Designing a minibinder for a GyrI-like domain

The target is the GyrI-like domain-containing protein from Roseateles chitosanitabidus.

Target sequence: MDPKIVDLPEIPVIGMAIDTVPVSPDIPAMWPRFVARMDEIGPVAEPGVSYGVMEGCGPEAASDARLRYMAAVPVTPESALPEGLSRWAIPAGTYAVLRWPFGEIAQGFDFLYRQWLPASSWTLRAGPHFERYGDDFDPRDPNAILEIGLPVNAKASGT

Starting binder: SVKRELRAIAIIMVHIQKLEGFLRWLEENGGDEEVKEKIRETIEILKEILEELIEEVREKERRQ

Co-folded model of the target and the binder:
């Protein structure tokens, strides 16, 4: 159940972007609009895969008042940008990737951010976090796996 | 097929779960009442959207 530490290549994405706040309904409400446009995007790099990509804006210590979010699919370099959609990327680097059953996903987020990360040898790195929905993901199956990725750096080690 | 609708349903369900978890944490830790009320309102909006999408899936599956 602990996340795996992996080095990922850059993952270019195309999708529908929004700047909002974390408690807003706007992020999940955009997804019906995004999925209606998915056929405009191609060639895709991972057929049937979707990402939620998110990053807080600015260096504000007091709050996450703004969040950049993208409902996205992974693309190849040959992909053209459809009108009104945006490009982004999950940058290459080291990530902690948690695989967790969908039916208990709130516990997965709590475990990763509030329990595992603080107790680990890792710290958050600047950059987007991601949620990966695989091709076979079915929300009617509580055992379906969601992958949650955090950008991380190793803590400085003692000699 | 209903694959697209299922993806949107999945995302909405994930977001509802995240908000419910955060609300419980705020309730247990003396969180700001205005923030808690905003979260409850957001959950209600998302549940309505979710119900509409679930019905859309049921209708499409009945028509095959």
């Amino acid at each position: 159940m602990d996340p795996k530490i992996v080095d990922l290549p850059e993952i270019p994405v195309i999708g529908m972007a929004i700047d909002t706040v974390p408690v807003s309904p706007d992020i999940p409400a955009m997804w019906p609009r995004f999925v209606a446009r998915m056929d405009e995007i191609g060639p895709v790099a991972e057929p049937g895969v979707s990402y939620g990509v998110m990053e807080g804006c600015g260096p504000e210590a007091a709050s996450d008042a703004r969040l950049r979010y993208m409902a996205a699919v992974p693309v190849t370099p040959e992909s053209a940008l459809p009108e009104g959609l945006s490009r982004w990327a999950i940058p290459a680097g080291t990530y902690a990737v948690l695989r967790w059953p969908f039916g208990e996903i709130a516990q997965g987020f709590d475990f990763l951010y509030r329990q595992w990360l603080p107790a680990s040898s890792w710290t958050l790195r600047a950059g987007p976090h991601f949620e990966r929905y695989g091709d076979d993901f079915d929300p009617r199956d509580p055992n379906a796996i969601l992958e949650i990725g955090l950008p991380v750096n190793a803590k400085a080690s003692g000699t | 097929s209903v694959k697209r609708e299922l993806r949107a349903i999945a995302i909405i369900m994930v977001h509802i779960q995240k908000l419910e978890g955060f609300l419980r944490w705020l309730e247990e830790n003396g969180g700001d009442e205005e923030v808690k009320e905003k979260i409850r309102e957001t959950i209600e909006i998302l549940k309505e959207i979710l119900e509409e999408l679930i019905e859309e899936v049921r209708e499409k599956e009945r028509r095959q």

Every structure and binding outcome here is a computer prediction, and none has been measured.

Round 1. What happens when the binder takes the swaps R7N and K18F, both in helix 1? Its Arg7 lies against the target's Trp31, Val35 and Tyr133 and hydrogen-bonds to Ser50 and nearby backbone. Its Lys18 touches target Phe109 and forms a salt bridge with Glu131. Result: The variant scores far below the starting design. Asn7 retains only Ser50, while Phe18 meets target Ile105, Ala106 and Phe109 but cannot pair with Glu131. Lost polar contacts at either site may be responsible.

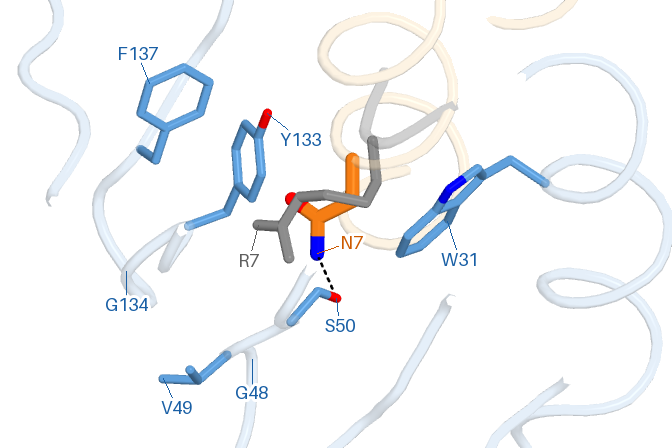
R7N, with the old side chain in gray, the new one in orange, and target residues including Trp31, Ser50 and Tyr133 in blue. Dashes in these pictures mark polar contacts in a single prediction; the text goes by what most predictions agree on, which may be fewer bonds.

Round 2. Binder His15, in helix 1, rests on the target's Ile27 and Pro28. Binder Thr42, in helix 2, touches target Pro25 and hydrogen-bonds to the Val23 backbone. How do H15A and T42Q fare? Result: They score far below the start. The binder cannot be placed reliably, so there are no trustworthy contacts to explain the drop.

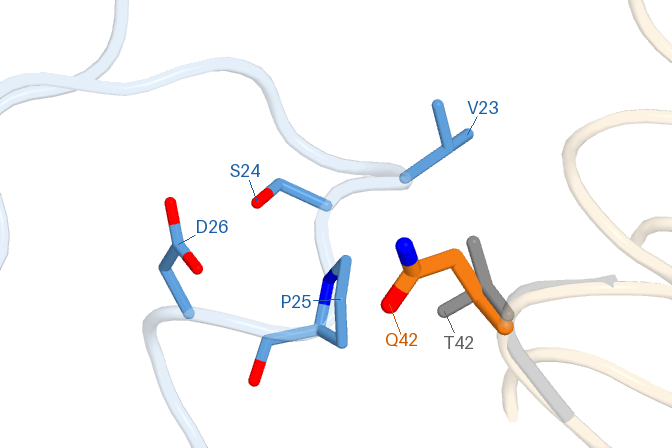
T42Q near target Val23 and Pro25, with the variant superimposed on the earlier design's pose.

Round 3. What about K18L with I39M? The first replaces the lysine paired with target Glu131, and the second a helix 2 isoleucine touching target Val23. Result: The score falls far below the start. Met39 still reaches Val23 and Leu18 still meets target Phe109, leaving the missing salt bridge as a plausible cause.

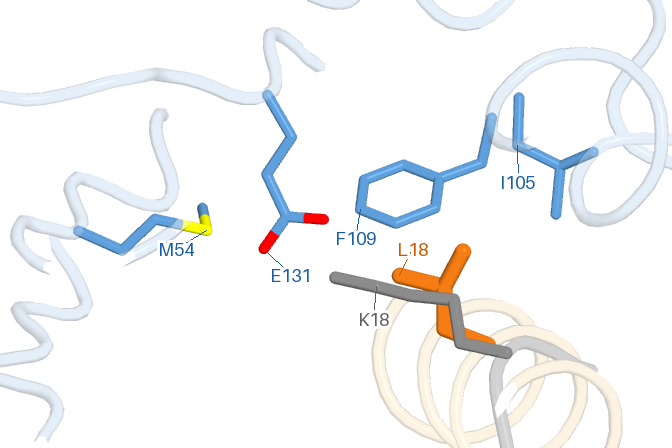
K18L beside target Phe109 and Glu131.

Round 4. In helix 1, binder Lys3 makes a salt bridge and a backbone hydrogen bond with target Asp135, while Leu19 only grazes target Pro22 and Val23. Where do K3E and L19Y lead? Result: This design scores above the start and becomes the running best. Glu3 has no stable partner, but Tyr19 lies against Val23 and hydrogen-bonds to the target's Ser24 backbone. A long side chain with a polar tip probably suits this loop, although neither swap is tested alone.

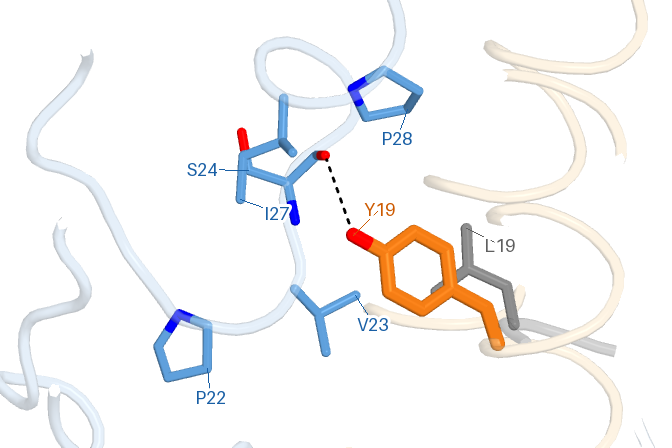
L19Y beside target Pro22, Val23 and Ser24.

Round 5. What if two helix 1 arginines give way, through R4Q and R7M? Binder Arg4 touches target Val35 and pairs with Asp39. Binder Arg7 now hydrogen-bonds to target Ser50 and the backbone of Gly48, Tyr133 and Gly134. Result: The pair scores above the running best, and both swaps carry forward. Gln4 stays on Val35 and bonds to its backbone, Met7 settles against target Tyr133, Phe137 and Pro139, and binder Glu3 gains a salt bridge to target Arg140. Flexible, nonpolar methionine seems well matched to those rings, though the credit may be shared.

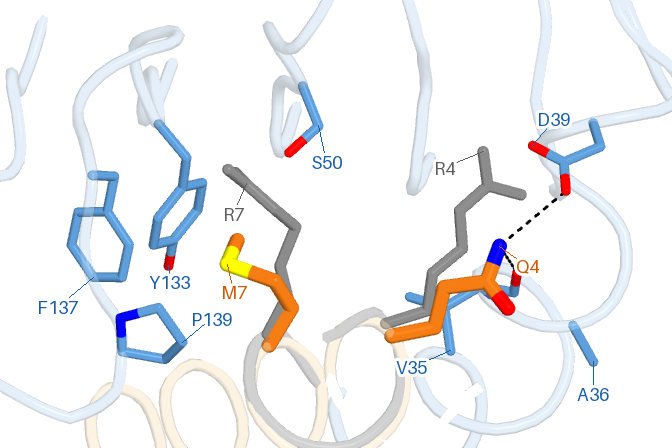
R7M and R4Q with target Val35, Asp39, Tyr133, Phe137 and Pro139.

Round 6. Binder Glu5 has no lasting contact, and its neighbor Leu6 leans on target Pro139 and Arg140. What follows from E5D and L6T? Result: The variant scores about level with the running best and is not kept. Asp5 stays free, while Thr6 preserves leucine's contacts and hydrogen-bonds to Arg140. Binder Glu3 loses its bridge to that arginine, so gain and loss may cancel.

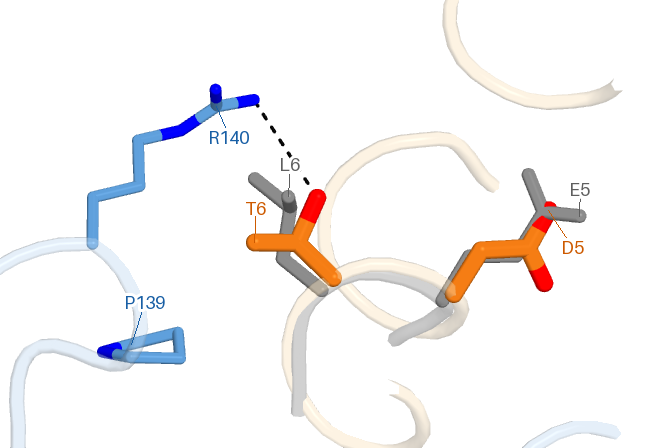
L6T and E5D with target Pro139 and Arg140.

Round 7. How does the binder respond to E3K and K18L, when its Glu3 pairs with target Arg140 and its Lys18 with target Glu131? Result: It scores far below the running best. Lys3 bonds to the target's Asp135 backbone and Leu18 touches Ala106 and Phe109, but both salt bridges disappear. Binder Met7 also leaves target Phe137 and Pro139, and any of these losses could matter.

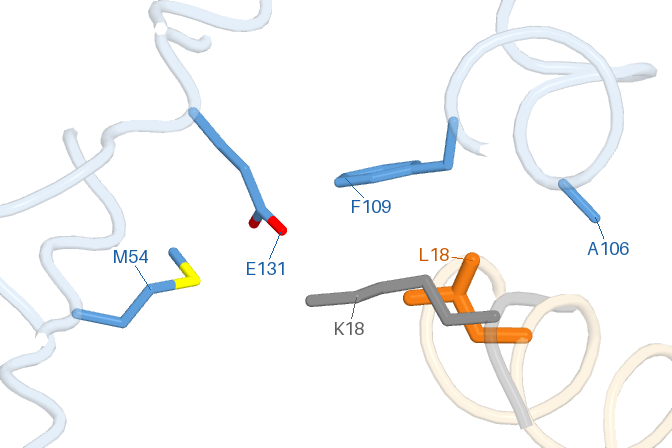
K18L among target Ala106, Phe109 and Glu131.

Round 8. One helical turn apart, binder Ala8 sits on target Trp31 and Pro32, and binder Ile12 on Pro28 and Pro32. What comes of shrinking one and enlarging the other, with A8G and I12W? Result: The design lands far below the running best. Gly8 loses steady contact, and Trp12 meets target Pro28 and Ala29. Neither now covers Pro32, and glycine may also loosen the helix.

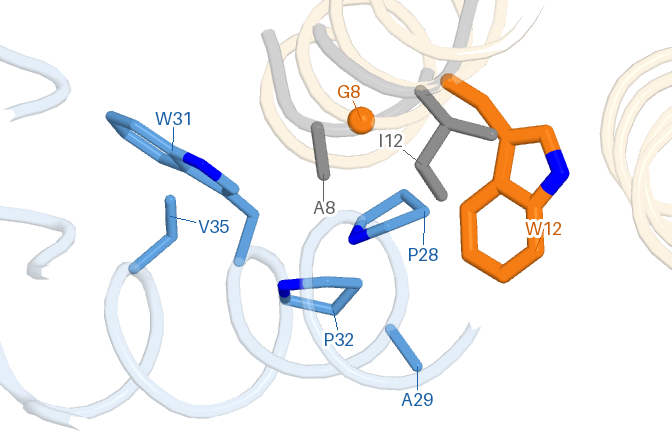
I12W and A8G with target Pro28, Ala29, Trp31 and Pro32.

Round 9. What do M7R and A10I do? Binder Met7 and Ala10 share the target's Phe137 and Pro139, with Met7 also on Tyr133 and Ala10 on Phe102. Result: Together they score far below the running best. Ile10 keeps alanine's partners, whereas Arg7 exchanges methionine's packing for a hydrogen bond to the target's Gly48 backbone. This supports a nonpolar preference at position 7, though isoleucine's bulk could contribute.

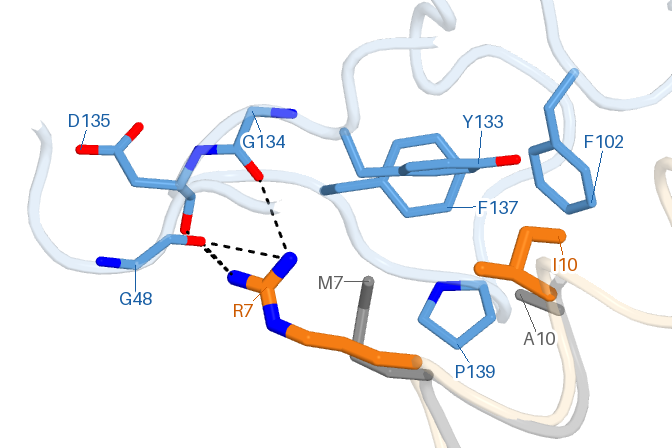
M7R and A10I with target Gly48, Phe102, Tyr133, Phe137 and Pro139.

Round 10. Binder Val14 nestles among target Phe102, Ile105 and Leu146, a turn away from Lys18 on target Phe109 and Glu131. How are the larger side chains of V14I and K18Y received? Result: The variant scores below the running best. Ile14 loses Leu146, and Tyr18 finds no stable partner. The added bulk apparently fails to replace the original fit and charge pairing.

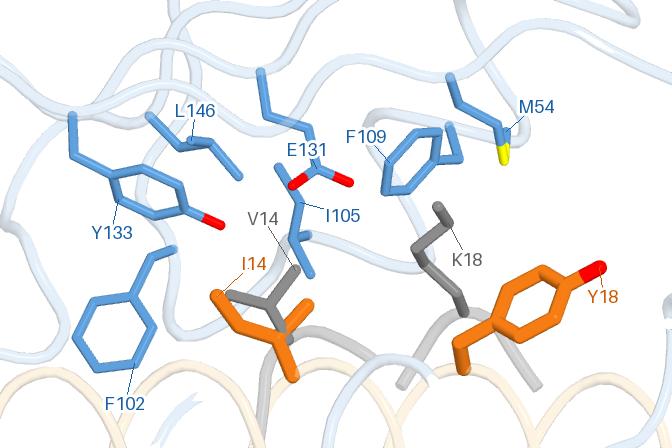
V14I and K18Y with target Phe102, Ile105, Phe109, Glu131 and Leu146.

Round 11. What about A8Y with G21D? Binder Ala8 touches target Trp31 and Pro32, while Gly21, farther along helix 1, just brushes target Arg114. Result: The score drops far below the running best. The binder shifts, with Tyr8 on target Ala29 and Pro32. Asp21 pairs with Arg114 but also approaches the target's similarly charged Asp110. Crowding at position 8, repulsion at 21, or both could explain this.

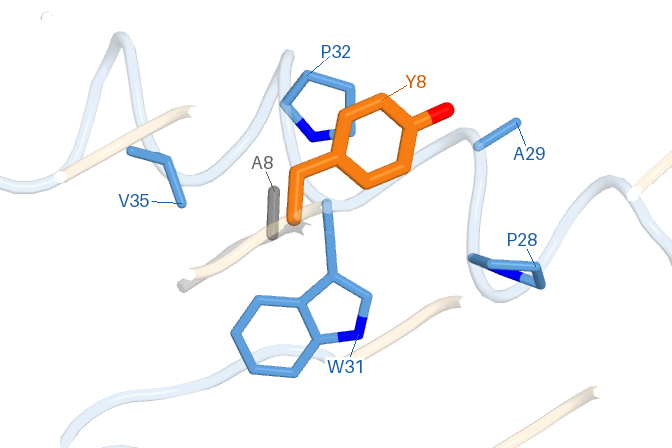
A8Y beside target Ala29, Trp31 and Pro32.

Round 12. Binder Phe22, in helix 1, lies on target Val23, and binder Ile49, in helix 2, skims target Ala29. What if both turn polar, through F22D and I49Q? Result: This pair scores far below the running best. Asp22 forms a salt bridge with target Arg114, and Gln49 remains marginal. The new bridge seems a poor substitute for an aromatic ring covering Val23.

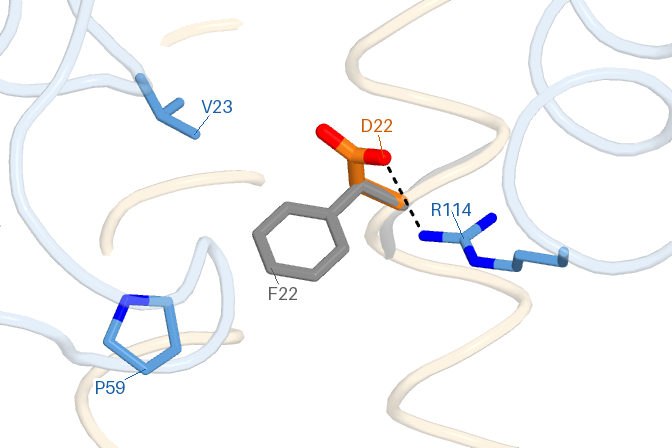
F22D with target Val23, Pro59 and Arg114.

Round 13. Where do K18L and F22Y leave the binder, given that Lys18 engages target Phe109 and Glu131, and Phe22 covers target Val23? Result: It scores roughly even with the running best, which stays in place. Leu18 meets target Ile105 and Phe109, and Tyr22 lightly touches Val23 and Arg114. Binder His15 now hydrogen-bonds to Glu131. That substitute partner may explain why leucine is tolerated here, unlike in rounds 3 and 7.

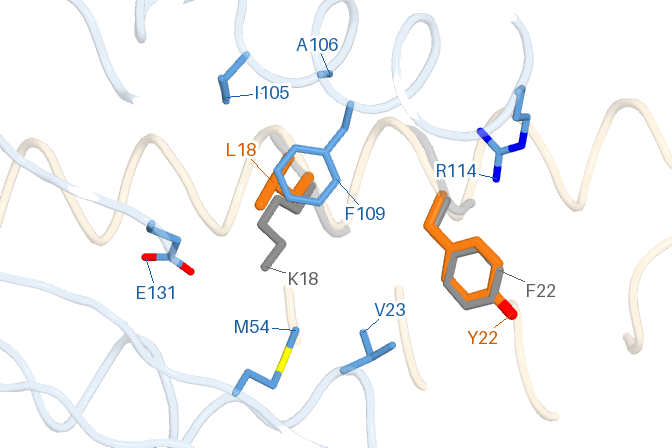
K18L and F22Y with target Val23, Ile105, Phe109, Arg114 and Glu131.

Round 14. What is the effect of E3A and K18G, which trim the binder side chains paired with target Arg140 and Glu131? Result: The design scores far below the running best. Neither new residue holds a steady contact. The lost salt bridges and lost packing on target Phe109 probably count, as may a flexible glycine within the helix.

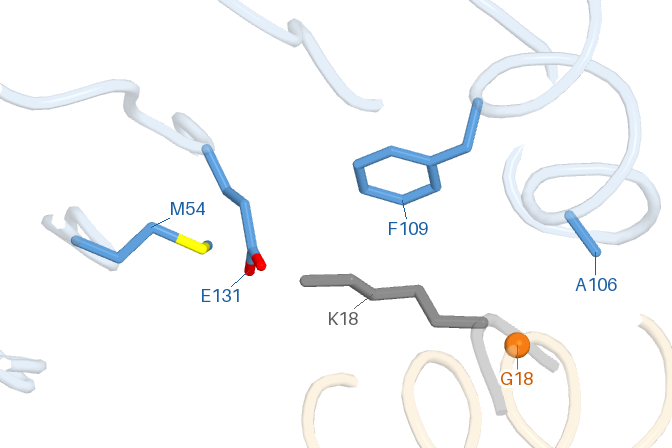
K18G near target Phe109 and Glu131.

Round 15. Binder Gly21 hardly reaches target Arg114, while Phe22 rests on target Val23. How do G21Q and F22M compare? Result: They come in below the running best. Gln21 only grazes target Ala106, and Met22 only grazes Val23. Thinner coverage of Val23 may contribute, but it was tolerated in round 13, so the contacts do not fully explain the drop.

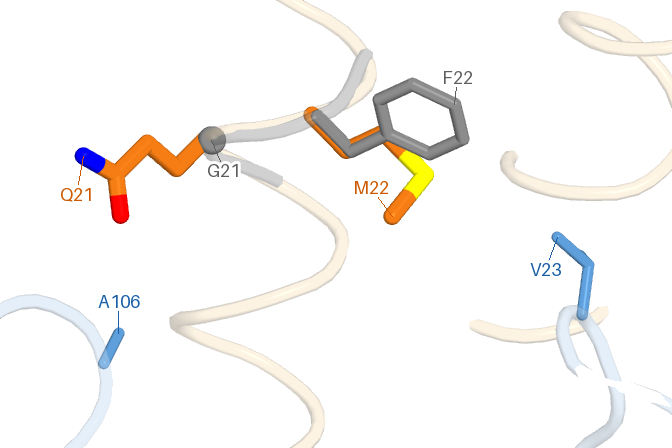
F22M and G21Q near target Val23 and Ala106, with the old binder superimposed on the new pose.

Round 16. What happens with I11Y and L53V? Binder Ile11, in helix 1, touches target Trp31 and Tyr133, and Leu53, in helix 2, touches target Pro32. Result: The variant scores below the running best. Tyr11 keeps isoleucine's partners, adding target Val35 and a hydrogen bond to Ser50. However, binder Val53 and Ile12 lose Pro32, and Ala8 loses Trp31, which may outweigh those additions.

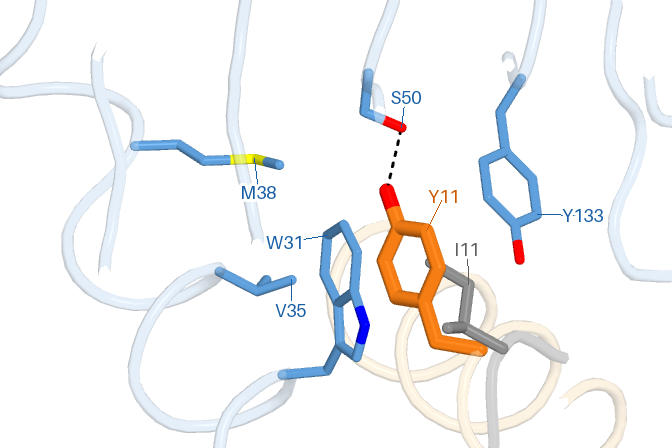
I11Y among target Trp31, Val35, Ser50 and Tyr133.

The best design overall comes from round 5 and carries K3E, R4Q, R7M and L19Y. It scores far above the start, and its interface is predicted with confidence.

Final binder: SVEQELMAIAIIMVHIQKYEGFLRWLEENGGDEEVKEKIRETIEILKEILEELIEEVREKERRQ

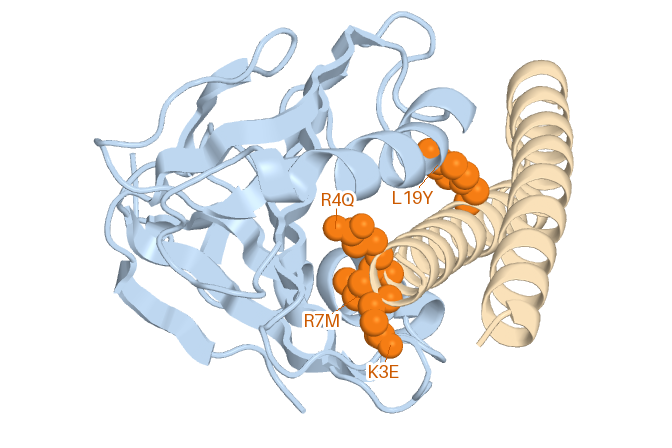
The final complex, with the target in pale blue, the binder in pale orange, and side chains that differ from the start as orange spheres.

What, then, does this target want? The predictions favor a largely nonpolar face on binder helix 1. Methionine at 7 meets the target's Tyr133, Phe137 and Pro139, with small alanines at 8 and 10 and branched side chains at 11, 12 and 14 fitting against nearby aromatics and prolines. Tyrosine at 19 and phenylalanine at 22 cover target Val23, while helix 2 supports the stretch from Val23 to Pro32 through binder residues including Thr42 and Leu53.

The predictions also favor a polar partner for target Glu131, supplied by binder Lys18 or possibly His15. In the best design, glutamate at 3 pairs with target Arg140, and glutamine at 4 bonds to the target's Val35 backbone.

Because the swaps come in pairs, lessons about single positions remain inferences. With that caution, the predictions argue against glycine at 8 or 18, bulky rings at 8, 11 or 12, arginine or asparagine at 7, aspartate at 21 or 22, and leaving target Glu131 without a partner.